Engineer: The target is a P-loop NTPase fold protein from Enterobacteriaceae.

Target sequence: YLQKIIQLSFKLPRPEAFDLRNEFRQRAEELYQQINNQPQDSGMARDLAAVTDTYGAALSTPREIHQAINSLIFLYPGMRDFVYFPDLCLLQLIRVKNPALYDWAEHYLTERSVIETGQGMLSDREKADFRKGLIRCMKMLRASNADSYLSLAEWTPGISGHDDEHLNLFEPVSEDFRHIQTTDKRLSSLTHW

Starting minibinder: RDEFRFYRLFLAVRTYRYAAYFRRRGRSGRREQRRTFAFFARLAERLGDRRLARFAERLAAES

Here is the predicted structure of the unmutated complex.
Amino acid sequence: YLQKIIQLSFKLPRPEAFDLRNEFRQRAEELYQQINNQPQDSGMARDLAAVTDTYGAALSTPREIHQAINSLIFLYPGMRDFVYFPDLCLLQLIRVKNPALYDWAEHYLTERSVIETGQGMLSDREKADFRKGLIRCMKMLRASNADSYLSLAEWTPGISGHDDEHLNLFEPVSEDFRHIQTTDKRLSSLTHW
Amino acid sequence: RDEFRFYRLFLAVRTYRYAAYFRRRGRSGRREQRRTFAFFARLAERLGDRRLARFAERLAAES
Repeated sequence: YLQKIIQLSFKLPRPEAFDLRNEFRQRAEELYQQINNQPQDSGMARDLAAVTDTYGAALSTPREIHQAINSLIFLYPGMRDFVYFPDLCLLQLIRVKNPALYDWAEHYLTERSVIETGQGMLSDREKADFRKGLIRCMKMLRASNADSYLSLAEWTPGISGHDDEHLNLFEPVSEDFRHIQTTDKRLSSLTHW
Repeated sequence: RDEFRFYRLFLAVRTYRYAAYFRRRGRSGRREQRRTFAFFARLAERLGDRRLARFAERLAAES
């Protein structure tokens, strides 16, 4: 019985998944045009398509699309001068799909920026609390596995390890990355990735 | 590979959310508003985001 239910779930056609990604992209493009009174340029359109293809595939329901779009409607008008629209879209897709992880990452990246800019330091106890919080978050999301930790490390700096026992946080930023950012003073290349 | 991309993005979101919070607080939060956004402006400058830094500076001055 359980095995039959699982097979029915996997064998259902997925035209709704492709429709959901297209709906998100179209509504996001409409929002951009409404707020900026012009369409996105071709580079931004490619980046938005890549975001929807990569992270929009995780959307499972029309409700998740509404949540992501409503977040954009709330955030983007006030932020349009400060953010690259496809990046904001990426962030809202992550927030909708992994809200506990999003909240953890927001706090972690804020504290890292404080450390990286010389505006403060964390005690060993505070660092341990971040580690415990991430482990708890990954367990609640059922993502305590190597693929999920590796994916997190791609956009959350200073994280290494592939399971709860080998997880390291607040590792130093590489000299190559820091040198490239300092030498490349073009905000557009940093913000339009 | 751009580790600072997400630092700047999260700081921008946090700056906007705090702006909405202090707008609801009004005059009772004015001193804290000034301190908060002056700090966010310093972070933004050190992260190389002049546009966000100017936005935070304006929010600090509105208090």

Analyst: Every structure and outcome here comes from computation, with nothing measured in an assay.

Engineer: Does the binder mutant with F6→Y and Y16→S retain less predicted affinity than the starting design, our first baseline?

Analyst: No, about the same, so the baseline stays. In the first helix, Y6 keeps the target's W155 and trades contact with L90 for a hydrogen bond to D87. Little S16 loses tyrosine's backbone hydrogen bond to target F74 and only grazes L75 and M79. A gain may offset a loss.

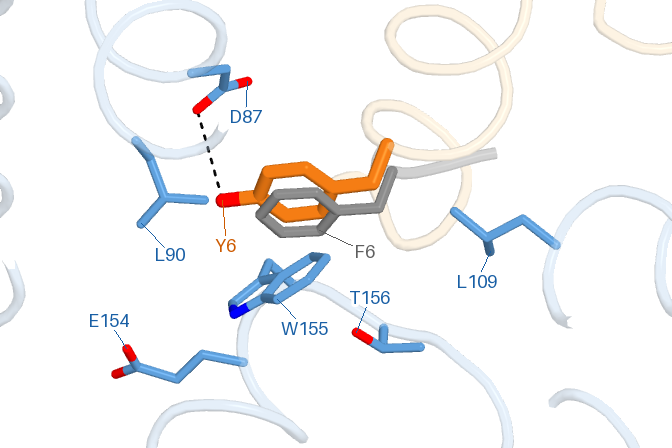
F6→Y near target D87, L90 and W155, with the old side chain gray, the new one orange and target residues blue. Here and below, any dashes link polar atoms that lie close in one sampled model; the description keeps to bonds found in a majority of the models.

Engineer: Is predicted binding worse or better with L9→R and F55→W?

Analyst: Worse. The binder's L9 lies against target V83, D87, L88 and L91, and its third-helix F55 against F82. The mutant cannot be placed reliably. A charge in that mostly oily patch could be costly, but so could the larger ring.

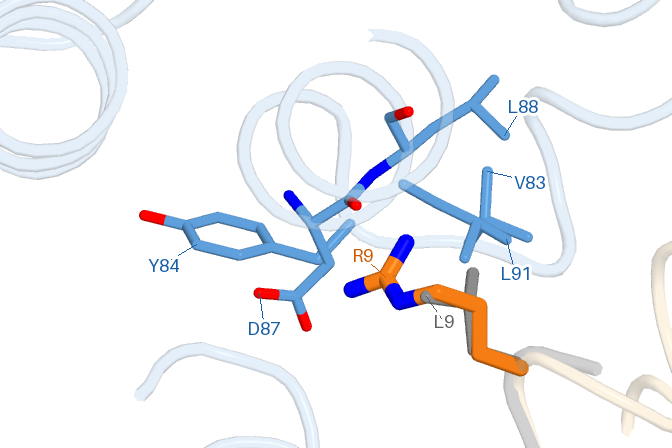
L9→R overlaid on the baseline pose, near target V83, D87, L88 and L91.

Engineer: Does R14→I do anything to modelled binding?

Analyst: Yes, it weakens it. The binder's R14 touches and hydrogen-bonds to target T110. Isoleucine cannot make that bond, which suggests a need for a long polar side chain, though the mutant's pose is too uncertain to tell.

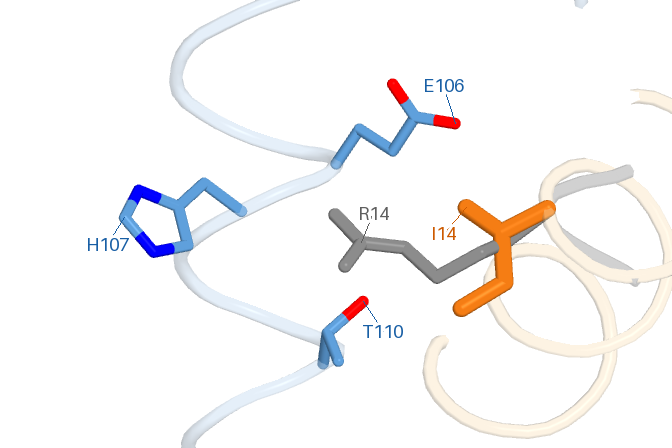
R14→I overlaid on the baseline pose, near target E106, H107 and T110.

Engineer: Which direction does predicted binding move with D49→S?

Analyst: It stays flat, so we keep D49. This binder loop residue only brushes target F82, and serine makes no lasting contact. The binder shifts and its R51 loses a hydrogen bond to the target's D81 backbone, apparently at little cost.

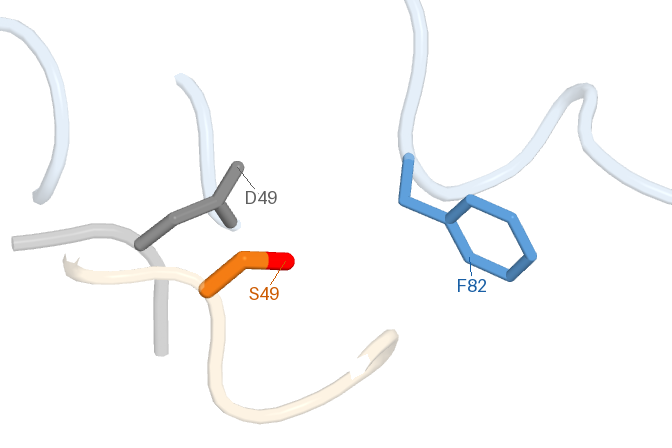
D49→S near target F82.

Engineer: Do Y7→H and R17→E raise, lower or preserve predicted binding?

Analyst: They raise it, and both enter the baseline. The binder's R17 sat near the target's positive R95, and E17 turns that repulsion into a salt bridge. Y7 touched target L109, R112 and P157, hydrogen-bonding to R112. In the shifted pose, H7 touches L109 and T110 and bonds to the L109 backbone. The charge reversal is an appealing explanation, but neither edit appears alone.

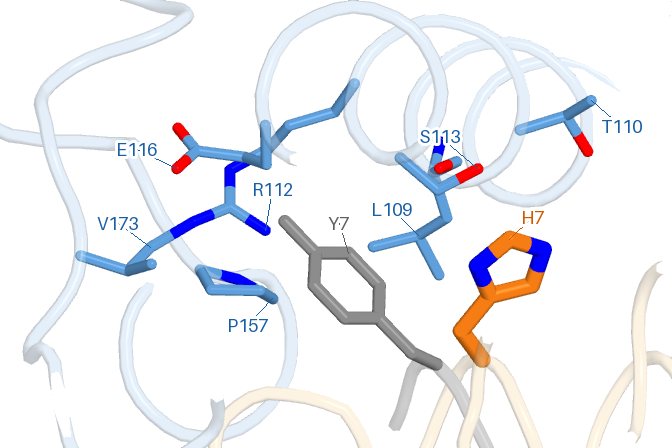
Y7→H near target L109, T110, R112 and P157.

Engineer: Can you tell me whether E3→Y and F10→N improve or worsen predicted binding?

Analyst: They worsen it greatly, leaving no dependable pose. The binder's loop residue E3 rests on target P157, V173 and F177, while F10 nestles among L91, Y102, A105, E106, L109 and W155. Small, polar asparagine probably suits that largely hydrophobic pocket poorly, though Y3 may share the blame.

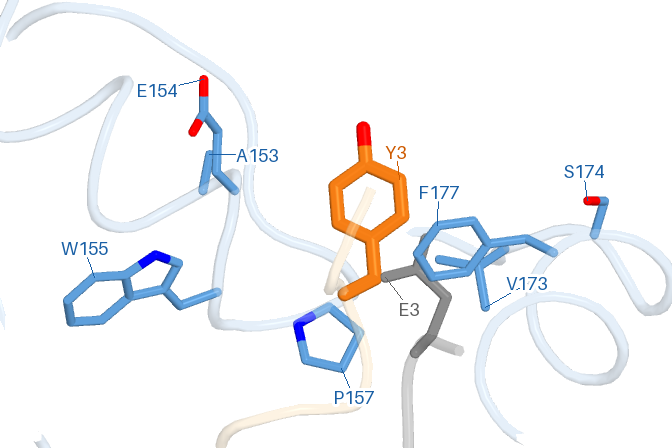
E3→Y near target P157, V173 and F177.

Engineer: Does the mutant with E17→P and L52→M retain less predicted affinity?

Analyst: Yes, far less, and its placement is uncertain. Proline removes the salt bridge to target R95 and may distort the binder's first helix. Methionine replaces a third-helix leucine that touches target F82. I suspect the proline, but the effects aren't separated.

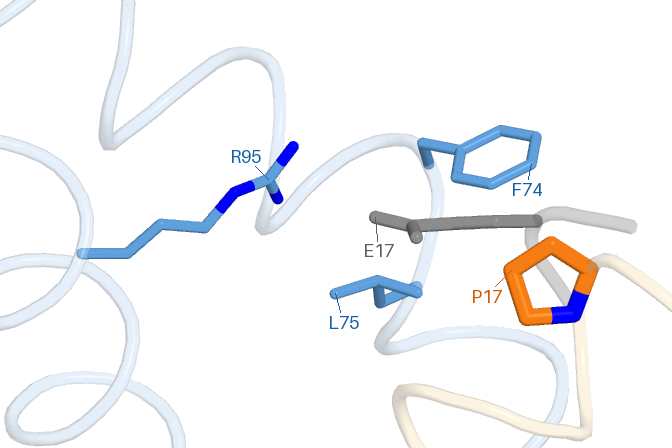
E17→P near target F74, L75 and R95.

Engineer: Is modelled binding worse or better with L9→M and F10→Y?

Analyst: Much worse, with no trustworthy pose. Both edits look conservative, but these binder positions meet the target's hydrophobic surface around L91. The added hydroxyl may not fit, or flexible methionine may fill leucine's space less well.

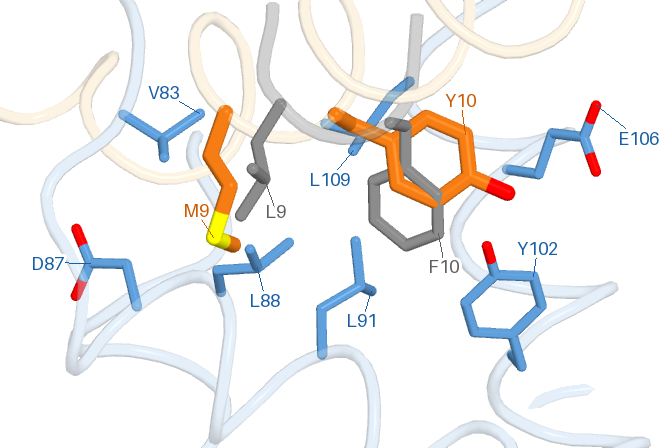
L9→M and F10→Y near target V83, L88, L91, Y102 and L109.

Engineer: Does E3→L do anything to predicted binding?

Analyst: Not really, so the baseline holds. Leucine keeps the target's P157 and V173 but leaves F177. As the pose shifts, the binder's H7 loses its backbone hydrogen bond and F39 reaches target T110. Extra hydrophobicity at position 3 seems to buy nothing.

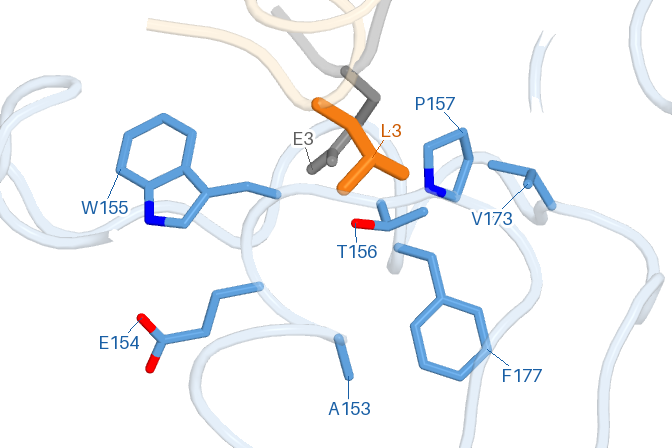
E3→L near target P157, V173 and F177.

Engineer: Which direction does predicted binding move with A12→Y?

Analyst: Sharply upward, and Y12 joins the baseline. Alanine hardly reached target M79, whereas tyrosine lies against M79, F82 and V83, plausibly covering hydrophobic surface that was left unused. The binder also resettles, with its F4 moving from target F177 to S113 and E116.

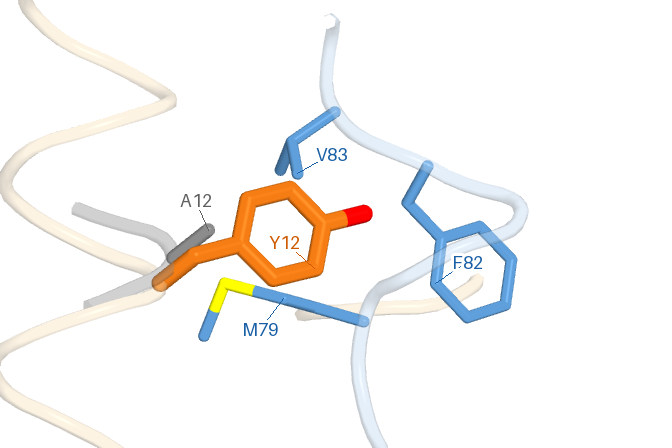
A12→Y near target M79, F82 and V83.

Engineer: Do E3→K and F10→L raise, lower or preserve modelled binding?

Analyst: They lower it. In this baseline, the binder's E3 forms salt bridges with target R112 and R178, which lysine loses. L10 still meets target L91, Y102 and E106 but misses A105 and L109. Either the reversed charge or the underfilled pocket could be responsible.

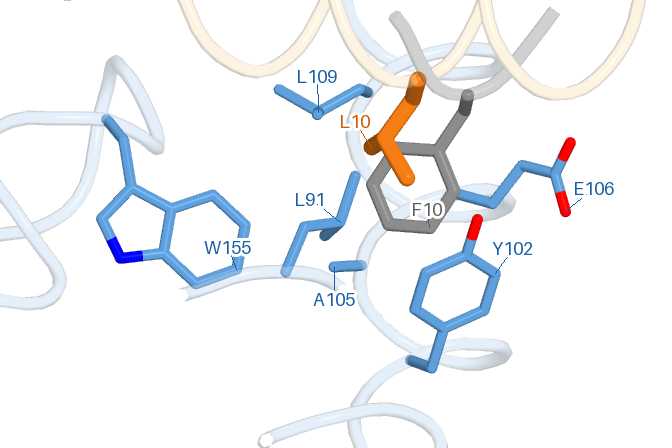
F10→L near target L91, Y102, A105, E106 and L109.

Engineer: Do E3→P, R14→K and R24→A improve or worsen predicted binding?

Analyst: They worsen it substantially. The binder's P3 touches target F177 but gives up both salt bridges. R14 now pairs with target D103 and E106, and lysine keeps only E106. Position 24 stays off the target either way. The pose shifts too, and no single cause stands out.

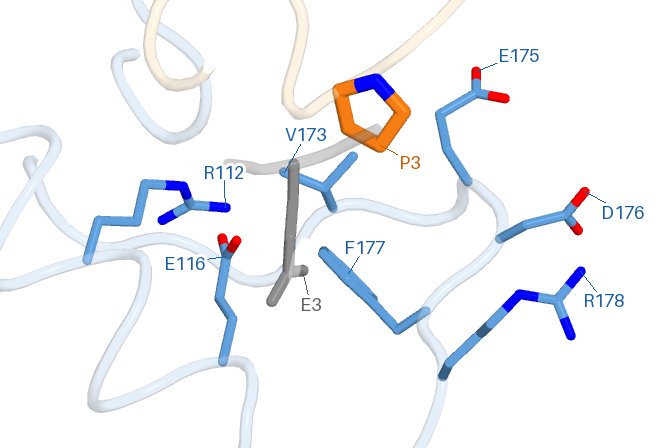
E3→P near target R112, V173, F177 and R178.

Engineer: Does the mutant with F4→N, F39→E and L43→R retain less predicted affinity?

Analyst: No, it holds more and becomes the baseline. The binder's N4 gives up phenylalanine's contacts with target S113 and E116 and just skims R112. In the second helix, R43 reaches target T110 where leucine had no stable contact, and position 39 remains unengaged. All three replace oily side chains with polar ones, which may suit exposed sites, but the contacts don't settle which helps.

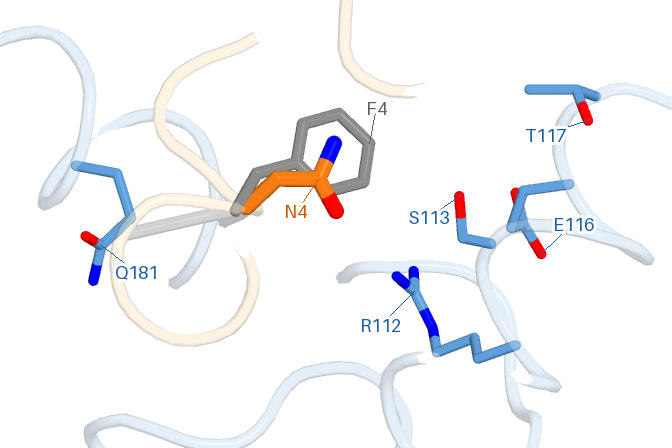
F4→N near target R112, S113 and E116.

Engineer: Is predicted binding worse or better with E3→P alone?

Analyst: Neither, so E3 stays. Proline keeps contact with target F177 while losing the salt bridges to R112 and R178, and the binder's R5 loses its hydrogen bond to target Q181. Those links appear dispensable in this baseline.

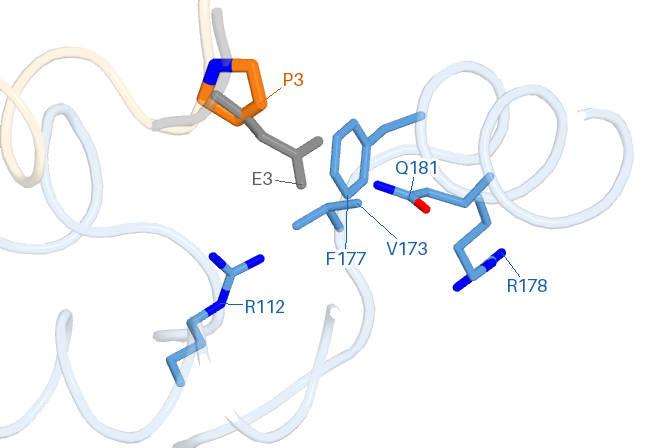
E3→P near target R112, F177, R178 and Q181.

Engineer: Does H7→T do anything to modelled binding?

Analyst: Not really, and we keep H7. Threonine still leans on target L109 without bonding to its backbone, so that hydrogen bond probably contributes little.

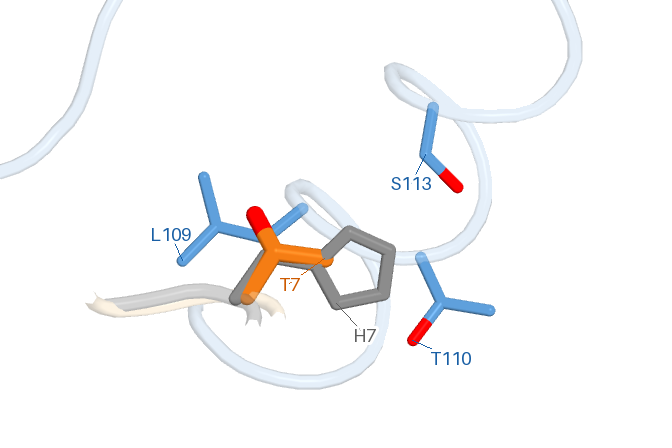
H7→T near target L109, T110 and S113.

Engineer: Which direction does predicted binding move with E3→P, R14→K and E62→L?

Analyst: Nowhere much, and the baseline stands. The binder's P3 rests on target V173 and F177 without salt bridges, K14 keeps E106 but loses D103, and position 62 is off the interface before and after. P3 and K14 also featured in the large drop with R24→A, so that may reflect A24 or the older baseline. The contacts don't say which.

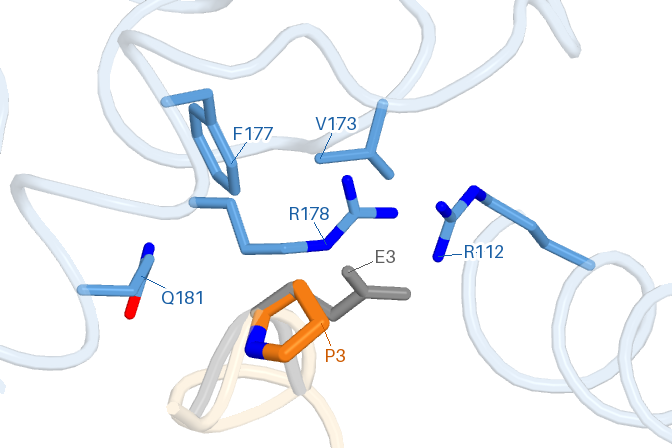
E3→P near target R112, V173, F177 and R178.

Engineer: Does F10→E raise, lower or preserve predicted binding?

Analyst: It lowers it steeply. Glutamate loses the ring's contacts with target L91, A105 and L109 and puts a negative charge beside E106. The binder's R43 gains a salt bridge to E106, but its Y12 leaves target M79. This lone edit supports the idea that the pocket needs a nonpolar ring.

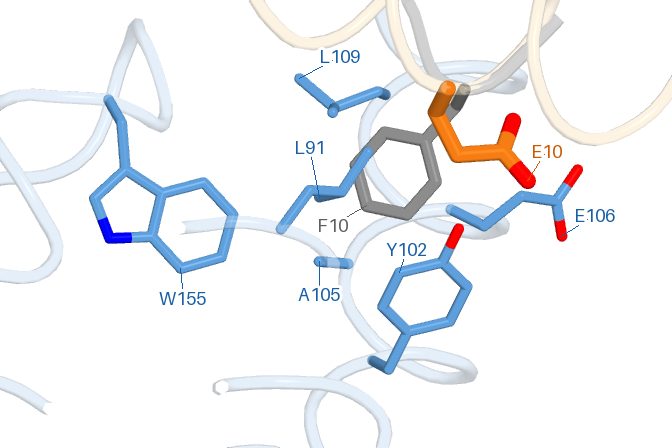
F10→E near target L91, Y102, E106 and L109.

Engineer: Which design is best overall?

Analyst: The one carrying F4→N, Y7→H, A12→Y, R17→E, F39→E and L43→R. It is predicted to bind far better than the start, with a confidently modelled interface.

Its sequence: RDENRFHRLFLYVRTYEYAAYFRRRGRSGRREQRRTFAEFARRAERLGDRRLARFAERLAAES

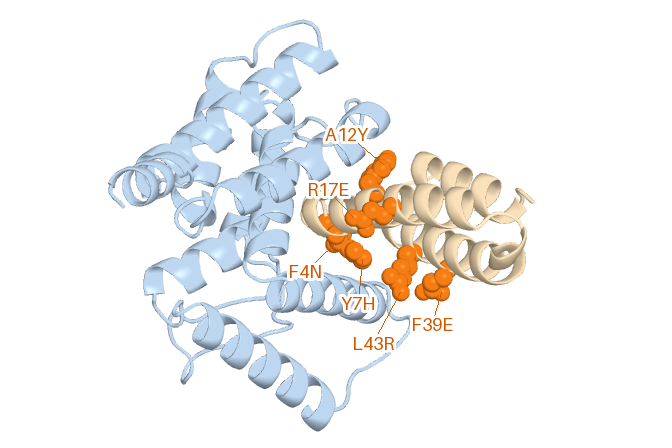
The final complex, with the target pale blue, the binder pale orange and side chains that differ from the start as orange spheres.

Engineer: What does this target want from a binder?

Analyst: The predictions favor a first helix with a hydrophobic center: binder F10 in the pocket of target L91, Y102, A105 and L109, binder L9 against V83, L88 and L91, and a large ring such as Y12 over M79, F82 and V83. Around it they favor matched charges, with a positive side chain at binder position 14 facing target D103 and E106, and a negative one at 17 facing R95. Polar residues at binder positions 4, 39 and 43 help as a group, while 3, 7 and 49 tolerate some change.

They disfavor glutamate at binder position 10 and isoleucine at 14. Every mutant altering L9 or F10 is predicted to bind more weakly, as is the one with proline at 17, although most of these carry a second edit.